Replacements in a minibinder against a bacterial cellulase

Target, a bacterial cellulase: MIVLGFRSDPLTPRYAIVDGVATPLVLLNADSESRLRFPADCSEEAAKVTWLYREFERIFHTHTDIDRVVIKKGEFMQGDNNAKRVASYQEAALLLYCGLHNKPVVTKIYASLGTRSAQVRDHAIARVGQTTRYWDSKMADAVIAAWWGATNP

Starting minibinder: MSEEMRDLIQFLYDVLYRIYEKGTPPTDRDKDQIDEIVDSMIDVLREELEENGEGGEEEEEEEEALA

None of these binders has been made or assayed; all structures and effects on binding are computed predictions.

1. Arg29Trp + Gln33Phe is predicted to diminish binding sharply relative to the starting binder, the initial working design. Both original residues, in binder helix 2, hydrogen-bond to the backbone of target Glu75, and Arg29 also pairs with its charge. The mutant cannot be placed reliably, perhaps because aromatic rings are poor substitutes for these polar links.

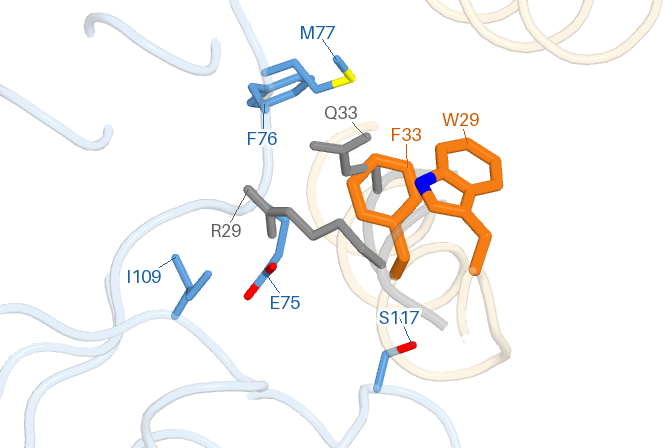
Arg29Trp + Gln33Phe overlaid on the earlier pose near target Glu75 and Met77, with old side chains gray, new ones orange and target residues blue. Here and below, any dashes link polar atoms that lie close in one sampled model; some don't hold up in repeat predictions, and the text doesn't count them.

2. Asp39His + Glu47Lys is also predicted to diminish binding greatly. In helix 2, Asp39 has no stable partner, while Glu47 rests against target Pro10 and Leu11. The mutant's position is uncertain, but trading acids for a positive charge may suit this arginine-rich region poorly.

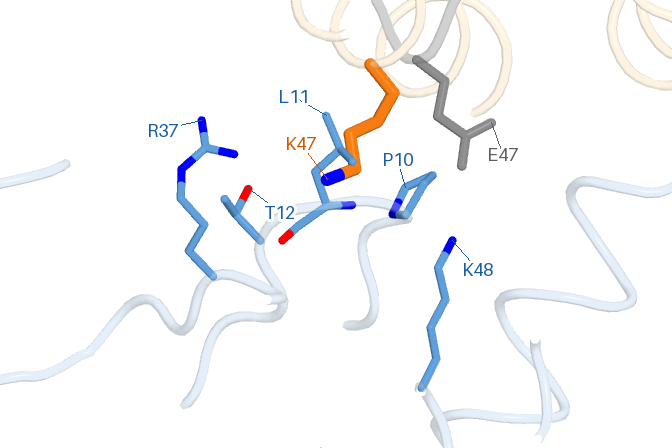
Glu47Lys overlaid on the earlier pose near target Pro10, Leu11 and Arg37.

3. A large predicted loss of binding follows Asp32Leu + Glu36Ile + Arg46Val. In helix 2, Asp32 hydrogen-bonds to target Ser117, Glu36 to the target Glu75 backbone, and Arg46 forms a salt bridge with target Asp9. Hydrocarbon side chains can supply none of these bonds, which may be why no dependable arrangement emerges.

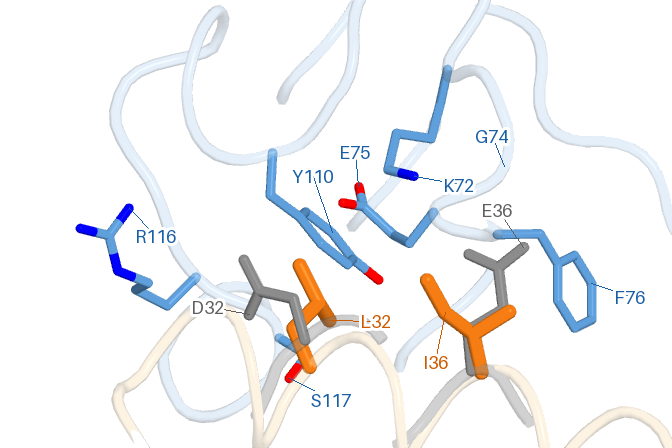
Asp32Leu and Glu36Ile overlaid on the earlier pose near target Glu75, Tyr110 and Ser117.

4. Leu8Val + Gln33Arg is predicted to diminish binding severely. Leu8, in helix 1, only grazes target Phe76 and Asn81, whereas Gln33 lies against target Glu75 and Met77. Arginine might seem a good partner for that glutamate, yet the mutant finds no well-defined binding mode.

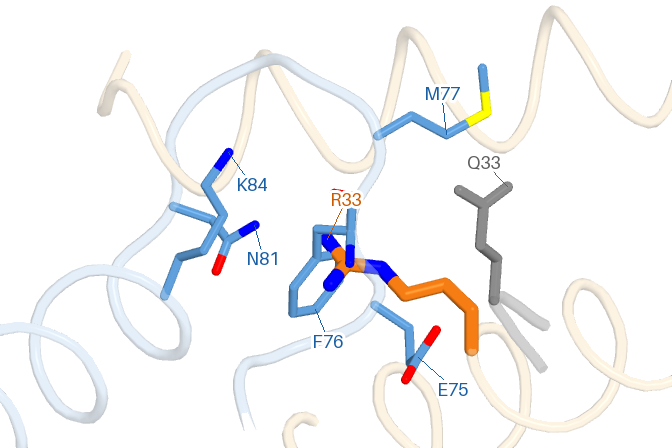
Gln33Arg overlaid on the earlier pose near target Glu75, Phe76 and Met77.

5. With Leu8Tyr + Gln33Gly, predicted binding diminishes. Tyrosine adds bulk at the edge of the interface, while glycine removes the side chain facing target Glu75 and tends to loosen helices. The mutant's placement is too uncertain to say which matters.

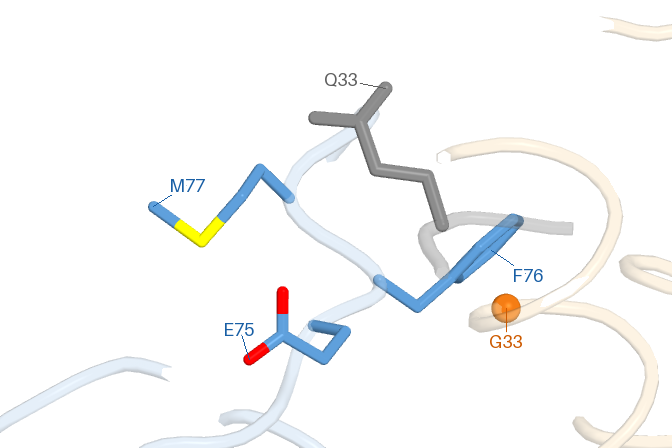
Gln33Gly near target Glu75, Phe76 and Met77.

6. Glu4His + Leu8Phe + Asp35Pro is predicted to diminish binding substantially. Glu4, in helix 1, touches target Asn82, and Asp35 hydrogen-bonds to target Ser117. Proline forfeits that bond and may distort helix 2, though neither it nor the new rings can be assessed without a trustworthy complex.

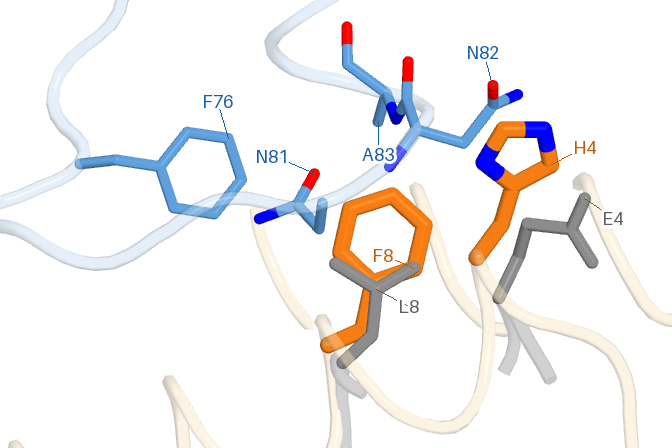
Glu4His and Leu8Phe overlaid on the earlier pose near target Phe76, Asn81 and Asn82.

7. Glu4Tyr + Phe11Met is predicted to boost binding. The binder shifts, and where Glu4 met target Asn82, Tyr4 lies against target Pro10, Leu11 and Ala83, a nonpolar patch that plausibly suits a ring. Met11 retains the phenylalanine's contacts with target Phe76 and Asn81, and binder Asp7 gains a hydrogen bond to the target Ala83 backbone. Both replacements enter the working design.

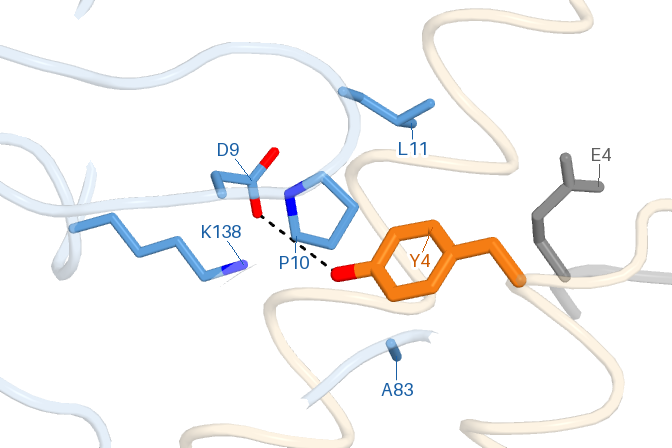
Glu4Tyr near target Pro10, Leu11 and Ala83, with the old binder overlaid on the new pose.

8. For Gln33Tyr + Glu47His, the prediction is diminished binding. Tyr33 touches target Phe76 and Met77 but lacks the glutamine's hydrogen bond to the target Glu75 backbone. His47 stays beside target Leu11 without the salt bridges that Glu47 now makes to target Arg35 and Arg37. These polar losses probably outweigh any added packing as the binder moves.

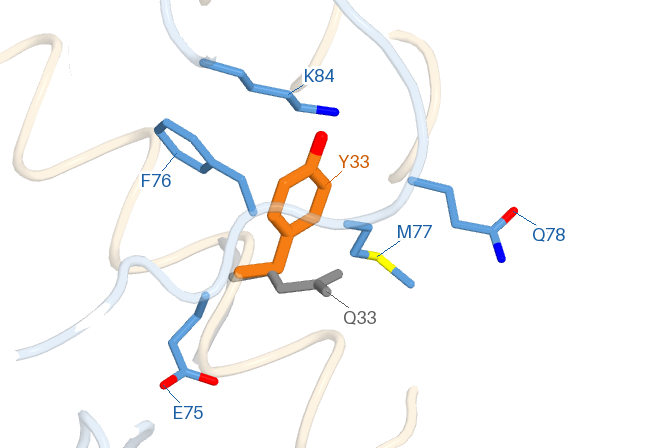
Gln33Tyr near target Glu75, Phe76 and Met77.

9. Lys31Gln + Ile42Lys, both in helix 2, is predicted to boost binding. Lys31 brushes target Ser117, Gln31 brushes target Arg116 as well, and position 42 has no lasting contact in either form. Binder Asp32 regains contact with target Arg116, possibly helped by removal of a nearby positive charge, but the contacts explain little of the gain. The working design adopts both replacements.

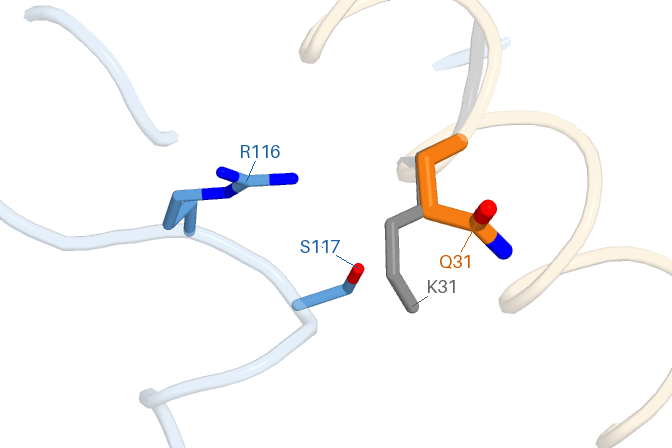
Lys31Gln near target Arg116 and Ser117.

10. Predicted binding diminishes with Asp28Tyr + Asp39Gln + Ser40Glu, all in helix 2. Tyr28 still touches target Arg116 but cannot keep the aspartate's salt bridge, and Gln39 loses a hydrogen bond to target Ser137. Glu40 exchanges the serine's hydrogen bond to target Lys138 for salt bridges with target Arg7 and Lys138. It also approaches target Asp9, whose like charge may offset that gain.

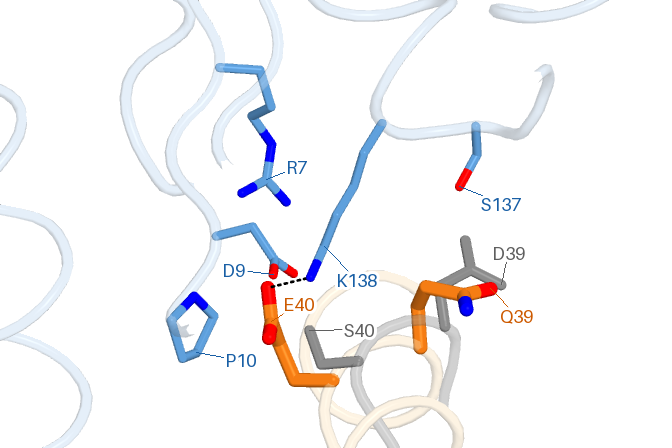
Asp39Gln and Ser40Glu near target Arg7, Asp9, Ser137 and Lys138.

11. Asp32Arg + Arg46Phe is predicted to diminish binding drastically. Asp32 pairs with target Arg116 and hydrogen-bonds to target Ser117, while Arg46 now hydrogen-bonds to target Tyr134. No credible complex results. As with leucine in mutant 3, the site around position 32 may miss its short acid, although neither replacement is examined alone.

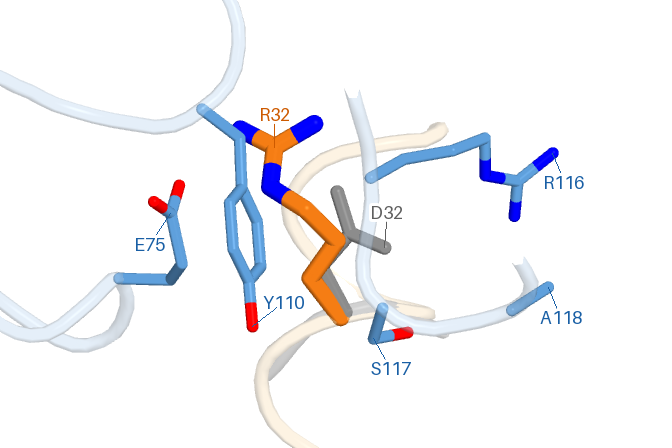
Asp32Arg overlaid on the earlier pose near target Glu75, Arg116 and Ser117.

12. Asp7Glu + Arg18Ala + Asp43Leu leaves predicted binding essentially unchanged. In helix 1, Glu7 hydrogen-bonds to the backbone of target Asn82 as well as Ala83, while Ala18 loses the arginine's bond to target Gln78. In helix 2, Asp43 pairs with target Arg14 and Lys138 but sits near target Asp9 and Asp136. Leu43 barely reaches these residues, so lost attraction and relieved repulsion may cancel. The working design stays the same.

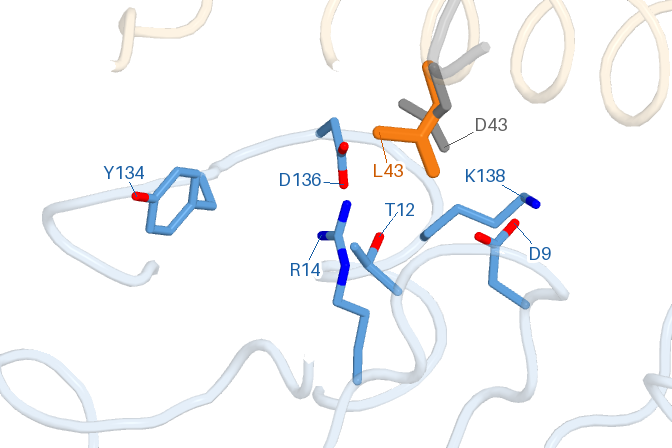
Asp43Leu near target Asp9, Arg14, Asp136 and Lys138.

13. Glu36Asp + Asp43Ser + Glu47Tyr is predicted to boost binding strongly. Asp36 preserves the glutamate's links to target Arg7 and the Glu75 backbone. Ser43 hydrogen-bonds to target Asp9, Thr12 and Arg14, suggesting that a small, neutral hydroxyl suits this mixture of charges. Tyr47 gives up a salt bridge to target Arg37 but lies against it and target Leu11, and hydrogen-bonds to the target Phe38 backbone. The binder also shifts, bringing its Tyr4 to target Lys48 and Val86. The replacements, whose separate contributions are unknown, all join the working design.

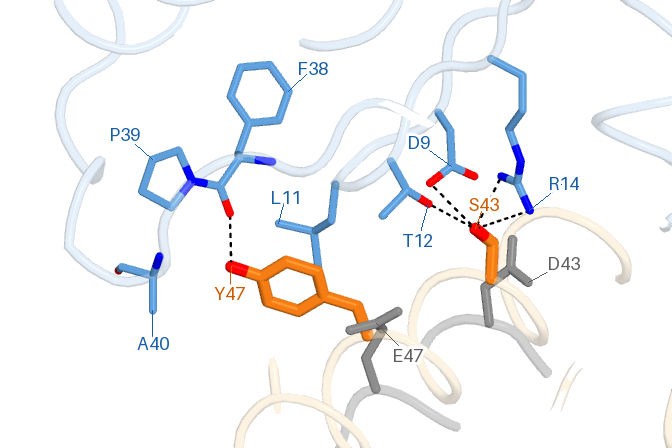
Asp43Ser and Glu47Tyr near target Asp9, Leu11, Thr12, Arg14 and Phe38.

14. A steep fall in predicted binding accompanies Tyr4Leu + Ser43Leu + Glu64Gln. Leu4 keeps target Pro10, Leu11 and Ala83 but loses the tyrosine's reach to target Asn82 and Val86 and its hydrogen bond to target Lys48. Leu43 touches target Lys138 in place of the serine's hydrogen bonds. Position 64, in helix 3, has no steady contact before or after, so the lost hydroxyls are the likelier cause.

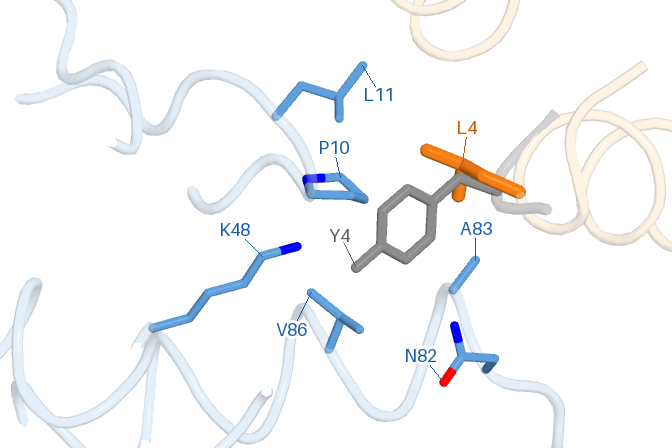
Tyr4Leu near target Pro10, Leu11, Lys48, Ala83 and Val86.

15. Val15Leu + Asp35Asn is predicted to make little difference to binding. Leucine, like valine, meets target Phe76 from helix 1, and asparagine maintains the hydrogen bond to target Ser117. Position 35 therefore seems to need a polar group more than a charge. Neither replacement is retained.

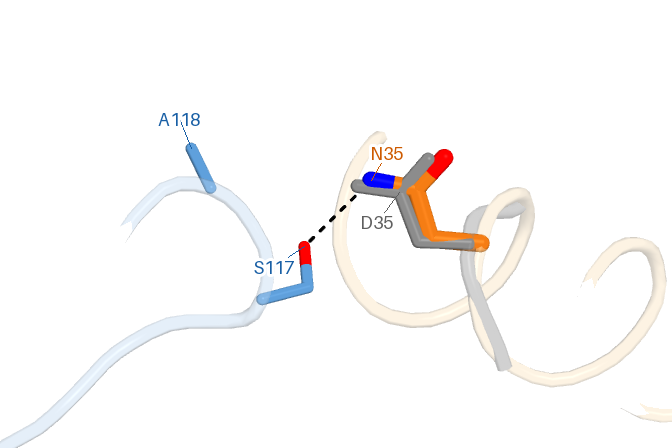
Asp35Asn near target Ser117 and Ala118.

16. Asp36Asn + Glu50Trp is predicted to diminish binding markedly. Asn36 keeps the bond to the target Glu75 backbone and adds one to target Tyr110, but the salt bridge with target Arg7 becomes a hydrogen bond. Trp50, in helix 2, leans on target Arg37 where the glutamate paired with target Arg35 and Arg37. Charge appears to matter at one or both positions.

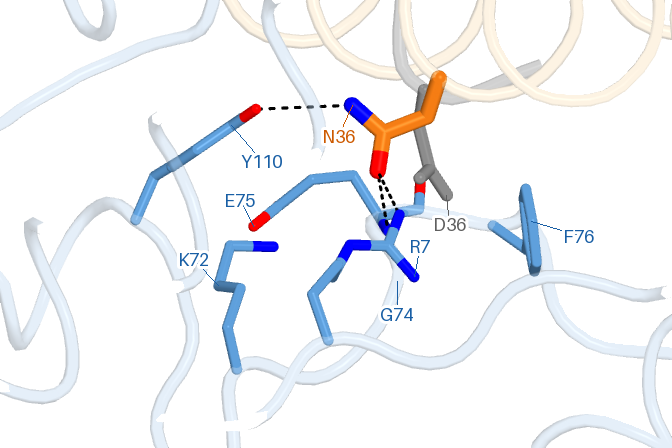
Asp36Asn near target Arg7, Glu75 and Tyr110.

17. Asp28Phe + Gln33Pro is predicted to diminish binding. Phe28 touches target Arg116 as the aspartate does, but binder Asp32 loses its salt bridge to that arginine. Pro33 remains against target Glu75 and Phe76 without the glutamine's hydrogen bond, and may strain helix 2.

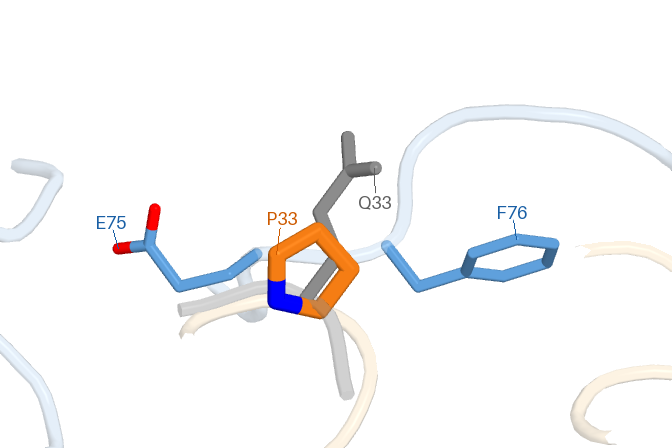
Gln33Pro near target Glu75 and Phe76.

The best design overall is mutant 13, which carries Glu4Tyr + Phe11Met + Lys31Gln + Glu36Asp + Ile42Lys + Asp43Ser + Glu47Tyr. Its interface is modelled with confidence, and it is predicted to bind far better than the starting binder.

Final minibinder: MSEYMRDLIQMLYDVLYRIYEKGTPPTDRDQDQIDDIVDSMKSVLRYELEENGEGGEEEEEEEEALA

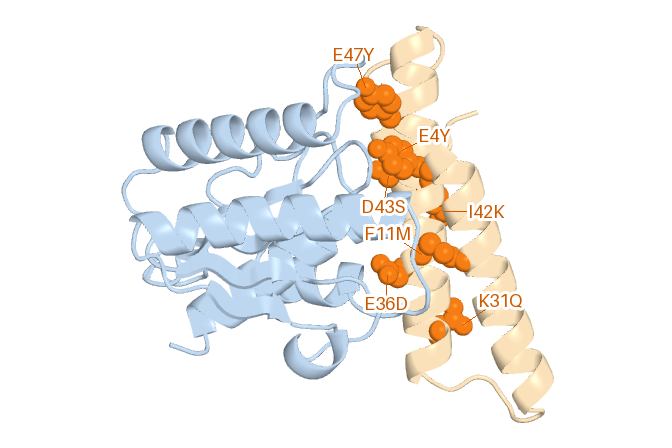
The final complex, with the target pale blue, the binder pale orange and side chains that differ from the start as orange spheres.

For this target, the predictions favor a polar helix 2 supported by tyrosines at positions 4 and 47, both contacting target Leu11 and both hydrogen-bonding nearby. Nonpolar side chains at binder positions 11, 15 and 37 cover target Phe76. Along helix 2, the favored residues are Asp32 for target Arg116 and Ser117, Gln33 for the target Glu75 backbone, aspartate or asparagine at 35 for target Ser117, and acids at 36 for target Arg7 and at 50 for target Arg35 and Arg37. Small serines at 40 and 43 suit the mixed charges around target Asp9, Arg14 and Lys138.

The predictions disfavor exchanging these hydrogen bonds and salt bridges for hydrophobic bulk, placing positive charges at 32, 33 or 47, and introducing proline or glycine into helix 2. Every mutant that replaces Gln33 has diminished predicted binding. Because all mutants combine replacements, each preference at a single position remains an inference.